Side-chain requirements of a helical minibinder at the surface of a cupin domain

A protein surface rich in charged and polar side chains is well served by water, and a binder must repay the cost of displacing that water. The site considered here poses this problem across several strands and their adjoining loops. It belongs to an (S)-ureidoglycine aminohydrolase cupin domain-containing protein from Chloroflexota.

The target sequence, possibly one domain of the protein, is: MSNQDGLIRSIDPHSAVLDSWPITERDILQGTPAASGKVLWQSDNQCLLNGVWSCTPGSFEFDFTWDETIYFINGRVEISDESGHSQIYNGGDYIHITKGTKTVWKVKQKILKVFYIRSDDPVVF

The starting design, an 81-residue helical minibinder, is: MTEKEKEELFYEKADKLFDEMLEAGADEAIFLFADAPQEDPRSVAKYADEIMDLLDKALADDPEKAQFLKDMLKEVAGIFQ

Here is the predicted structure of the unmutated complex.
Amino acid sequence: MSNQDGLIRSIDPHSAVLDSWPITERDILQGTPAASGKVLWQSDNQCLLNGVWSCTPGSFEFDFTWDETIYFINGRVEISDESGHSQIYNGGDYIHITKGTKTVWKVKQKILKVFYIRSDDPVVF
Amino acid sequence: MTEKEKEELFYEKADKLFDEMLEAGADEAIFLFADAPQEDPRSVAKYADEIMDLLDKALADDPEKAQFLKDMLKEVAGIFQ
Repeated sequence: MSNQDGLIRSIDPHSAVLDSWPITERDILQGTPAASGKVLWQSDNQCLLNGVWSCTPGSFEFDFTWDETIYFINGRVEISDESGHSQIYNGGDYIHITKGTKTVWKVKQKILKVFYIRSDDPVVF
Repeated sequence: MTEKEKEELFYEKADKLFDEMLEAGADEAIFLFADAPQEDPRSVAKYADEIMDLLDKALADDPEKAQFLKDMLKEVAGIFQ
């Protein structure tokens, strides 16, 4: 169980109940990827937040309007950007995606990740 | 092969099979191949018979393609056997 009211907060990413965070239909390229997530903590100005995210197989576009640091717990995803760079990430990989990066995600095996977002603007889910 | 070499071979072949299933629109087979194993893709062998049935269903009008994908699946499922 998470301790939402304490000075120390926790989620067990493997057993947490995640809320649907649907991928915008226009951004879906192939398949039926379905994303879900849960926020662990968000700052008072709503510009910093961390949490858990999961996504089923498929492909979609995502334009990062914030900086995001990601640790992949499980899964396999190919992430490419507009420069033509492409790389496959697996569970155990730790990455940072800088604001302004336009990406294509191809989820090859269901993703479970933890993330930390730094945004210039408040983030609302 | 070492465990690491088996993992590399598994993902090389699994990625190709995934691409073929995605192109064919075999969404139910994809779910069982790539979603249901969750934390251990090596468990695909446990679902191989059911995945093959789903491939036959999705590609009923193209049995040669269905057989091609089933052969790829047998190869992938056998890597850790």

All structures and effects described here come from computation, and none has been measured by experiment. Each mutant is compared with the parent sequence, meaning the best design up to that point. Substitutions are always in the binder, which initially has no reliably modelled position on the target.

It seems from the prediction that the Pro37 to Thr mutant binds far more strongly than the starting design. The binder now settles into a defined position, with Thr37, in helix 2, lightly touching the target's Gln109. So slight a contact hardly explains the gain. Proline lacks a backbone amide hydrogen, and replacing it plausibly lets the helix take a shape that suits the site. This mutant becomes the parent sequence.

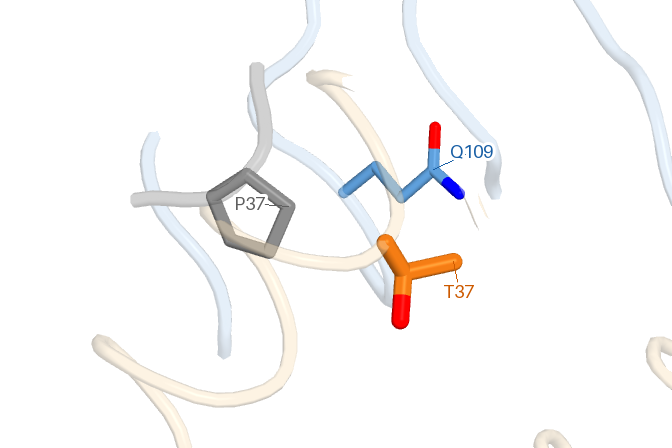
Pro37 to Thr near Gln109, with the old binder laid onto the new pose, the old side chain in gray, the new one in orange and target residues in blue. These views use one predicted model apiece and draw its polar contacts as dashes; the text goes by what most predictions agree on, which may be fewer bonds.

With Asp15 to Asn and Asp19 to Ser, the modelled binder may well bind much less avidly. In the parent, both aspartates lie in helix 1, where Asp15 forms a salt bridge with the target's Arg76 and Asp19 pairs with its Lys106 and Lys108. The mutant cannot be placed reliably. Losing these negative charges is a likely cause, though the two substitutions cannot be separated.

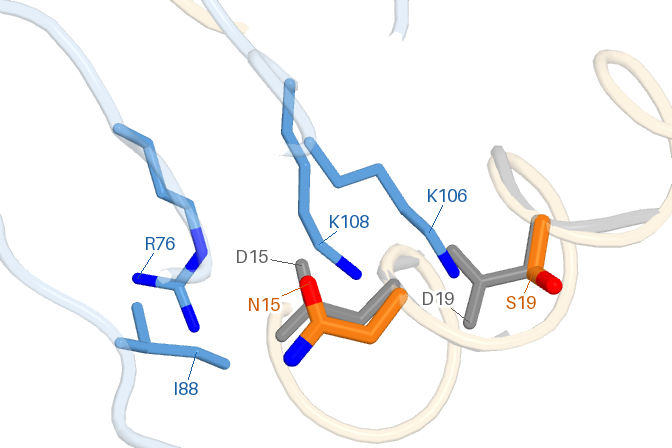
Asp15 to Asn and Asp19 to Ser, laid onto the parent's pose, with target Arg76, Lys106 and Lys108.

The likely effect of Asp15 to Glu together with Phe31 to Leu is that computed binding gets much weaker. Glutamate keeps the charge that faces the target's Arg76 but extends its reach, while leucine removes a helix 2 aromatic ring that rests on the target's Pro57. No dependable complex emerges, and either substitution could be responsible.

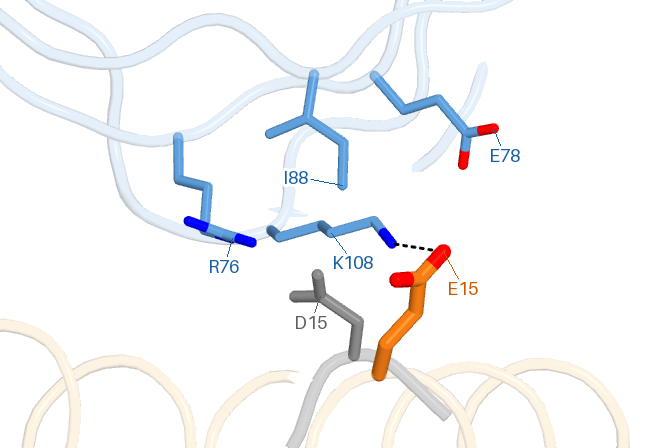
Asp15 to Glu, with target Arg76, Glu78, Ile88 and Lys108.

In the computational screen, Leu22 to Met combined with Gln38 to Ala is predicted to weaken binding greatly. Leu22, in helix 1, lies against the target's Gln30 and Lys106. Gln38, in helix 2, meets the target's Gln109 and hydrogen bonds to the backbone of its Lys110. Alanine cannot make that bond and methionine is more flexible than leucine, so both may contribute to the loss of a defined binding mode.

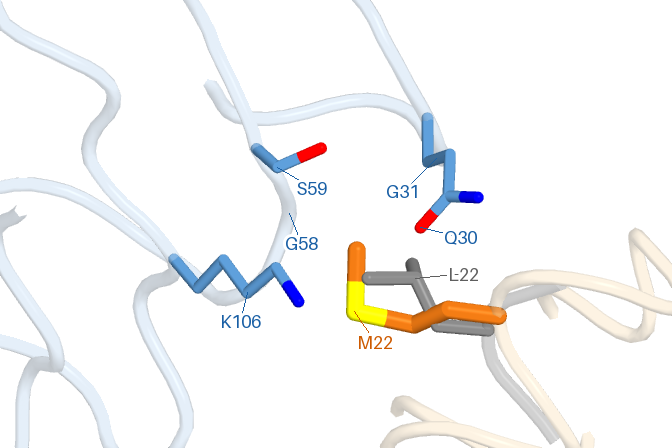
Leu22 to Met, with target Gln30, Gly58 and Lys106.

The mutant carrying Asp15 to Asn and Glu23 to Asp is predicted to be a far weaker binder than the parent sequence. Its position on the target becomes uncertain. Since Glu23 only grazes the target's Gln30, suspicion falls mainly on neutralizing Asp15, the partner of Arg76, although this is not tested alone.

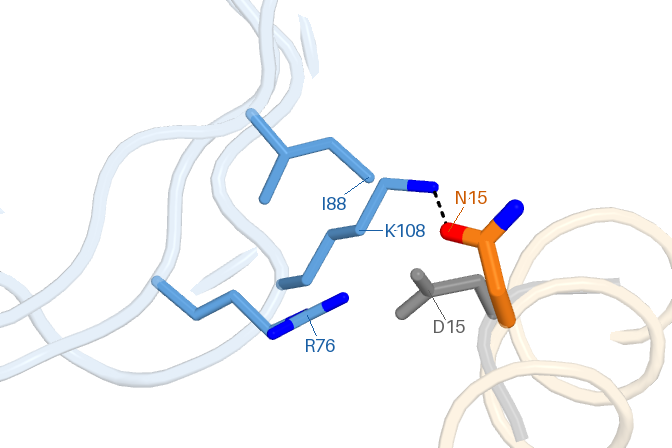
Asp15 to Asn, with target Arg76, Ile88 and Lys108.

Predicted affinity after Leu22 to Asn is sharply reduced. This single substitution is enough to leave the binder without a settled position. Leucine can cover the nonpolar stretches of the target's Gln30 and Lys106, whereas a shorter, polar amide presumably covers them poorly and is costly to withdraw from water.

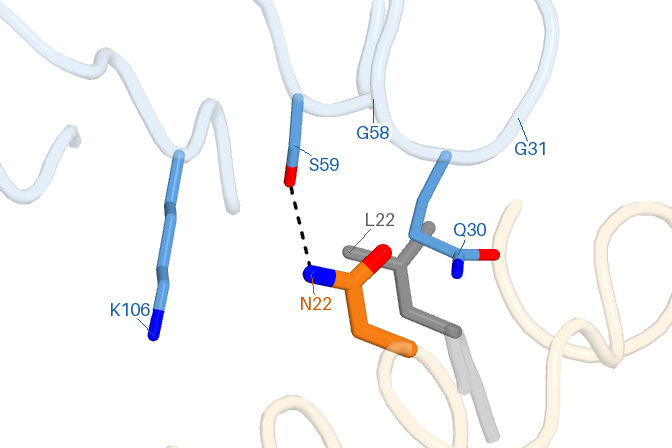
Leu22 to Asn, with target Gln30, Gly58 and Lys106.

The Glu7 to Leu mutant seems, in the model, to bind about as strongly as the parent sequence. Neither side chain at this helix 1 position makes lasting contact with the target, which probably explains why exchanging a charge for a hydrocarbon matters so little. The substitution is not carried forward.

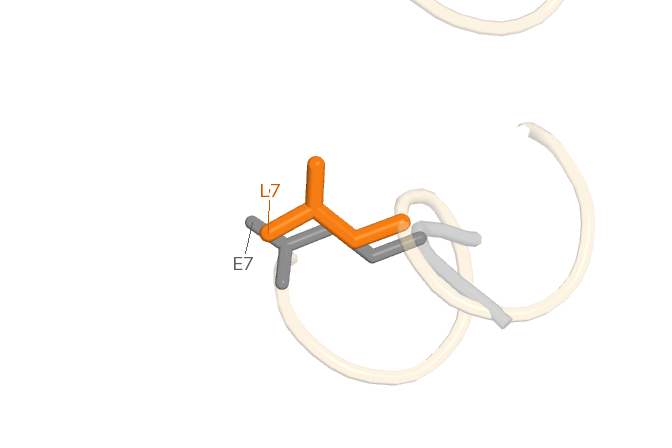
Glu7 to Leu, with no target residue close enough to be drawn.

With Thr37 to Tyr, the binder is expected to bind much less avidly. Tyrosine makes fuller contact with the target's Gln109, and Asp15 gains a salt bridge to Lys108, but the binder's Phe18 loses its contact with the target's Pro57. The bulky ring may shift the binder, buying local contact at the expense of the fit elsewhere.

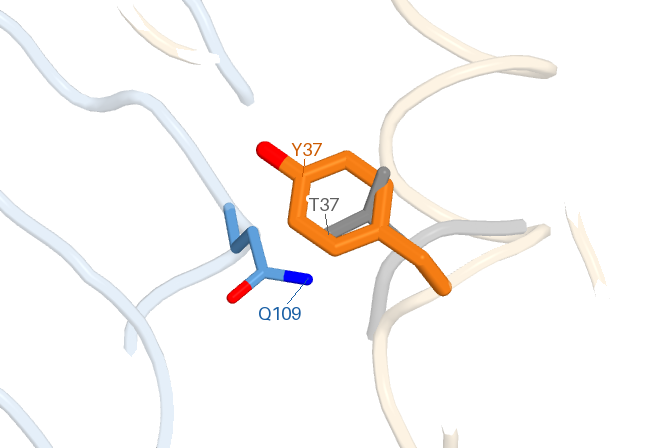
Thr37 to Tyr, with target Gln109.

The likely effect of Met21 to Ile with Phe80 to Leu is that modelled binding gets neither stronger nor weaker. Position 21 in helix 1 and position 80 in a loop remain hydrophobic, and neither engages the target consistently. The binder's Ala34 comes to rest on the target's Pro57 without evident benefit, and the parent is retained.

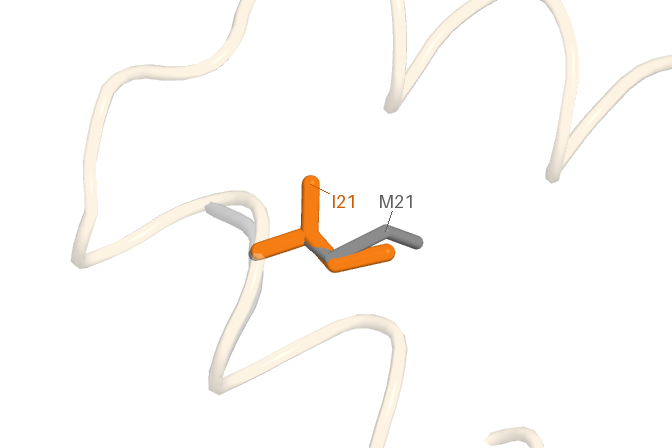
Met21 to Ile, with no target residue close enough to be drawn.

Phe18 to Met together with Leu22 to Val is predicted in the screen to weaken binding severely. Phe18, in helix 1, sits among the target's Pro57, Lys106, Val107 and Lys108, with Leu22 one turn along. Both replacements are hydrophobic, yet the complex loses definition. This suggests that size and shape matter at one or both positions.

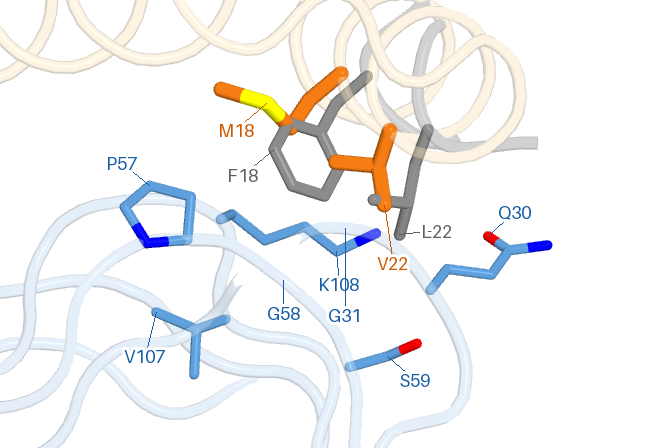
Phe18 to Met and Leu22 to Val, with target Gln30, Pro57, Val107 and Lys108.

The mutant with Asp27 to Asn and Ile30 to Val is computed to be a stronger binder than the parent sequence. Both helix 2 positions keep their marginal contacts, residue 27 with the target's Gly31 and Thr32 and residue 30 with its Pro57. Elsewhere, Leu22 gains contact with the target's Gly58 and Ala34 with Pro57. The binder may be seated more closely, though neither substitution can be credited alone. Both pass into the new parent sequence.

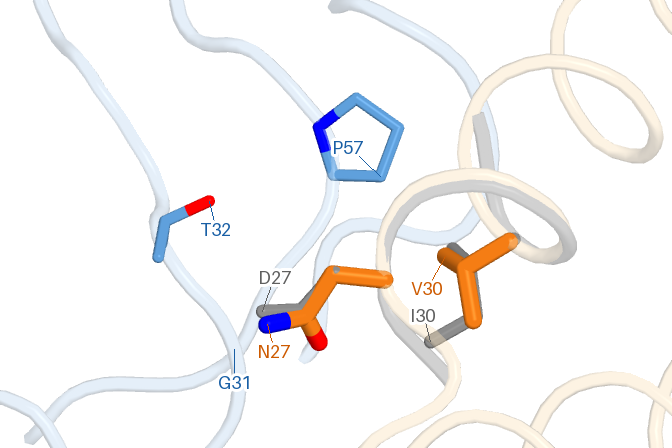
Asp27 to Asn and Ile30 to Val, with target Gly31, Thr32 and Pro57.

Predicted affinity after Lys65 to Leu and Ile79 to Val is improved. Both positions lie in helix 4 and have no persistent contact with the target before or after, so the contacts do not explain the result. An effect on the binder's own fold is possible. This mutant becomes the parent sequence.

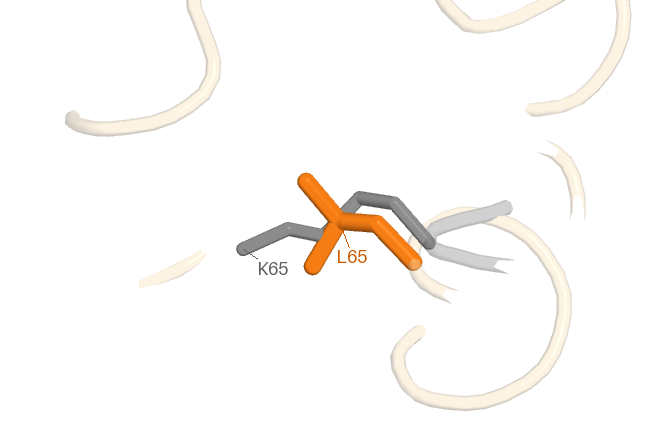
Lys65 to Leu, with no target residue close enough to be drawn.

It seems from the model that the Asp19 to Ile mutant binds far less strongly than the parent sequence. The salt bridges from position 19 to the target's Lys106 and Lys108 disappear, isoleucine merely brushes Lys106, and Phe18 loses its contact with that lysine. Asp15 picks up Lys108, and the like-charge approach to the target's Glu78 is relieved, but these gains apparently fall well short of replacing a carboxylate that serves both lysines.

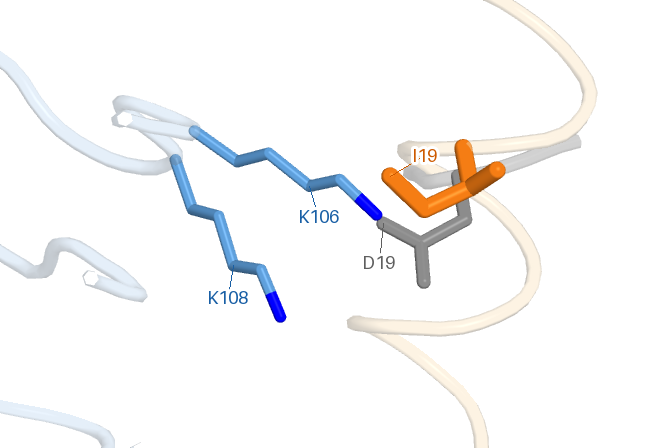
Asp19 to Ile, with target Lys106 and Lys108.

With Phe18 to Glu and Leu22 to Gln, the binder may well bind much less avidly, according to the prediction. No credible arrangement on the target remains. Glutamate might appear to suit the nearby lysines, but the two polar replacements strip away the nonpolar surface that covers the target's Pro57, Gly58 and Val107, which probably costs more than any attraction supplies.

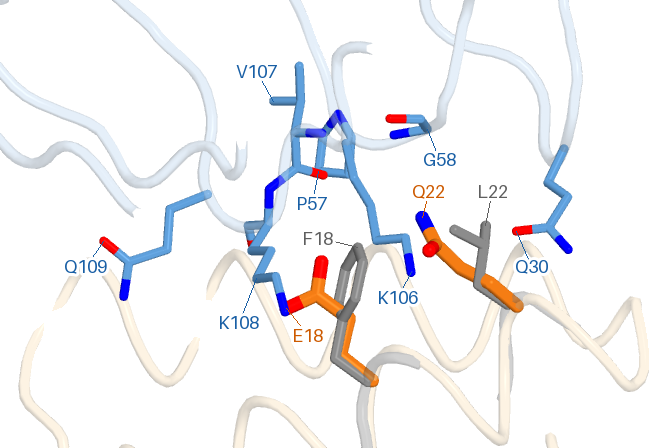
Phe18 to Glu and Leu22 to Gln, laid onto the parent's pose, with target Gln30, Pro57, Lys106, Val107 and Lys108.

The likely effect of Asp15 to Glu on its own is that computed binding gets much weaker. Glu15 keeps the salt bridge to the target's Arg76 and adds one to Lys108. However, Asp19 loses Lys108, the binder's Tyr11 leaves Arg76, and Phe18 leaves Val107. The extra methylene appears to disturb the neighbouring interactions, so conserving charge is not sufficient. This substitution could also account for the earlier result with Phe31 to Leu.

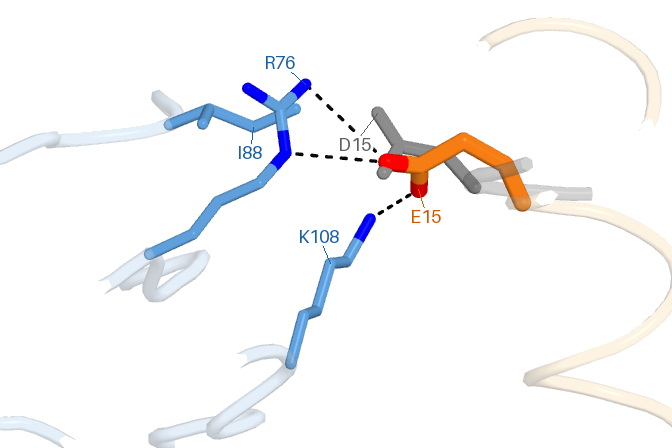
Asp15 to Glu, with target Arg76, Ile88 and Lys108.

In the screen, Asp19 to Glu with Ala34 to His is predicted to weaken binding greatly. The binder no longer adopts a clear position. A longer acid may be misaligned with the target's Lys106 and Lys108, and histidine may be too large where alanine meets Pro57, but the pair does not distinguish these explanations.

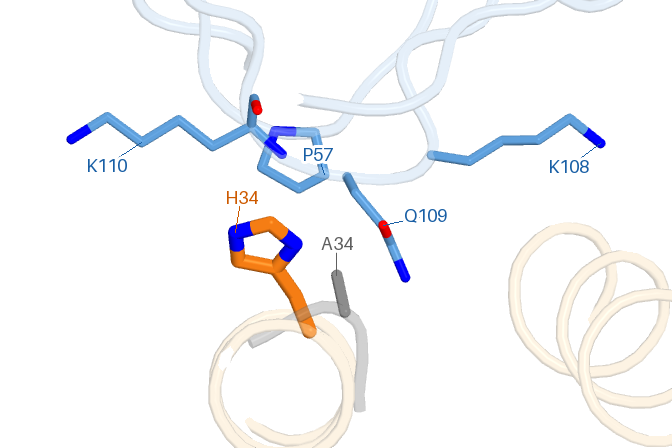
Ala34 to His, with target Pro57, Lys108, Gln109 and Lys110.

The mutant with Asp15 to Tyr and Phe18 to Tyr is expected to be a far weaker binder than the parent sequence. One substitution replaces the acid facing the target's Arg76 with a bulky neutral ring, and the other adds a hydroxyl to the ring enclosed by Pro57, Val107 and the lysines. Either could explain why the complex is no longer modelled with confidence.

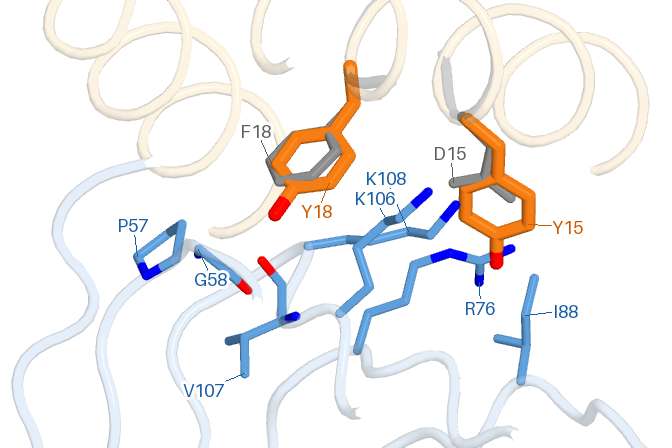
Asp15 to Tyr and Phe18 to Tyr, laid onto the parent's pose, with target Pro57, Arg76, Val107 and Lys108.

Predicted affinity after Phe31 to Pro is reduced, though less drastically than for the weakened mutants above. Position 31 loses its contact with the target's Pro57, and a new backbone hydrogen bond between Thr37 and the target's Gln109 does not compensate. Both the missing ring and proline's strain on helix 2 may contribute.

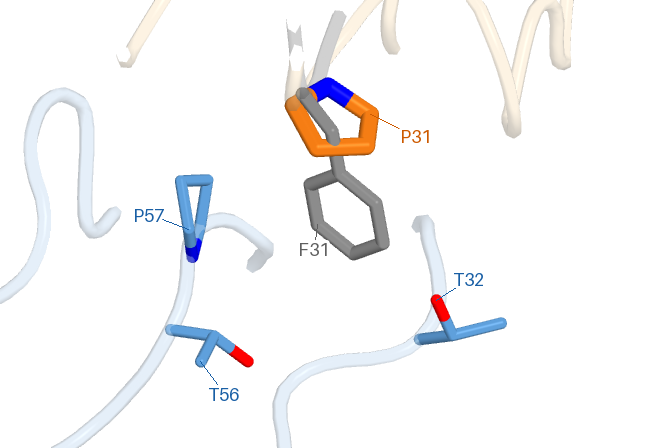
Phe31 to Pro, with target Thr32, Thr56 and Pro57.

The best design overall therefore carries Pro37 to Thr, Asp27 to Asn, Ile30 to Val, Lys65 to Leu and Ile79 to Val. It has a confidently modelled interface and is predicted to bind far better than the starting design.

Its sequence is: MTEKEKEELFYEKADKLFDEMLEAGANEAVFLFADATQEDPRSVAKYADEIMDLLDKALADDPELAQFLKDMLKEVAGVFQ

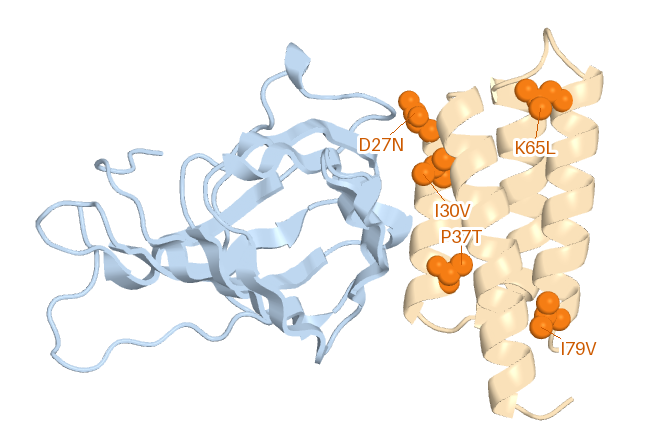
The whole final complex, with the target in pale blue, the binder in pale orange and side chains that differ from the start as orange spheres.

For this target, the predictions favor a helix 1 face that combines short acids with well-fitted hydrophobic groups. Asp15 pairs with the target's Arg76, which Tyr11 also contacts, and Asp19 pairs with Lys106 and Lys108 despite the nearby Glu78. Phe18 covers the target's Pro57 and the strand from Lys106 to Lys108, while Leu22 lies against Gln30, Gly58 and Lys106. On helix 2, the models favor the aromatic Phe31 and the small Ala34 against the target's Pro57, the compact Thr37 hydrogen bonded to Gln109, and the amide of Gln38 bonded to the backbone of Lys110. Support for Phe18, Ala34 and Gln38 rests on their contacts and on paired substitutions only.

The predictions disfavor lengthening the acid at position 15, exchanging the acid at 19 for a hydrocarbon, placing a short polar residue at 22, introducing proline at 31 or 37, and putting a bulky ring at 37. An added salt bridge or a larger contact is not favored when it comes at the cost of the surrounding fit.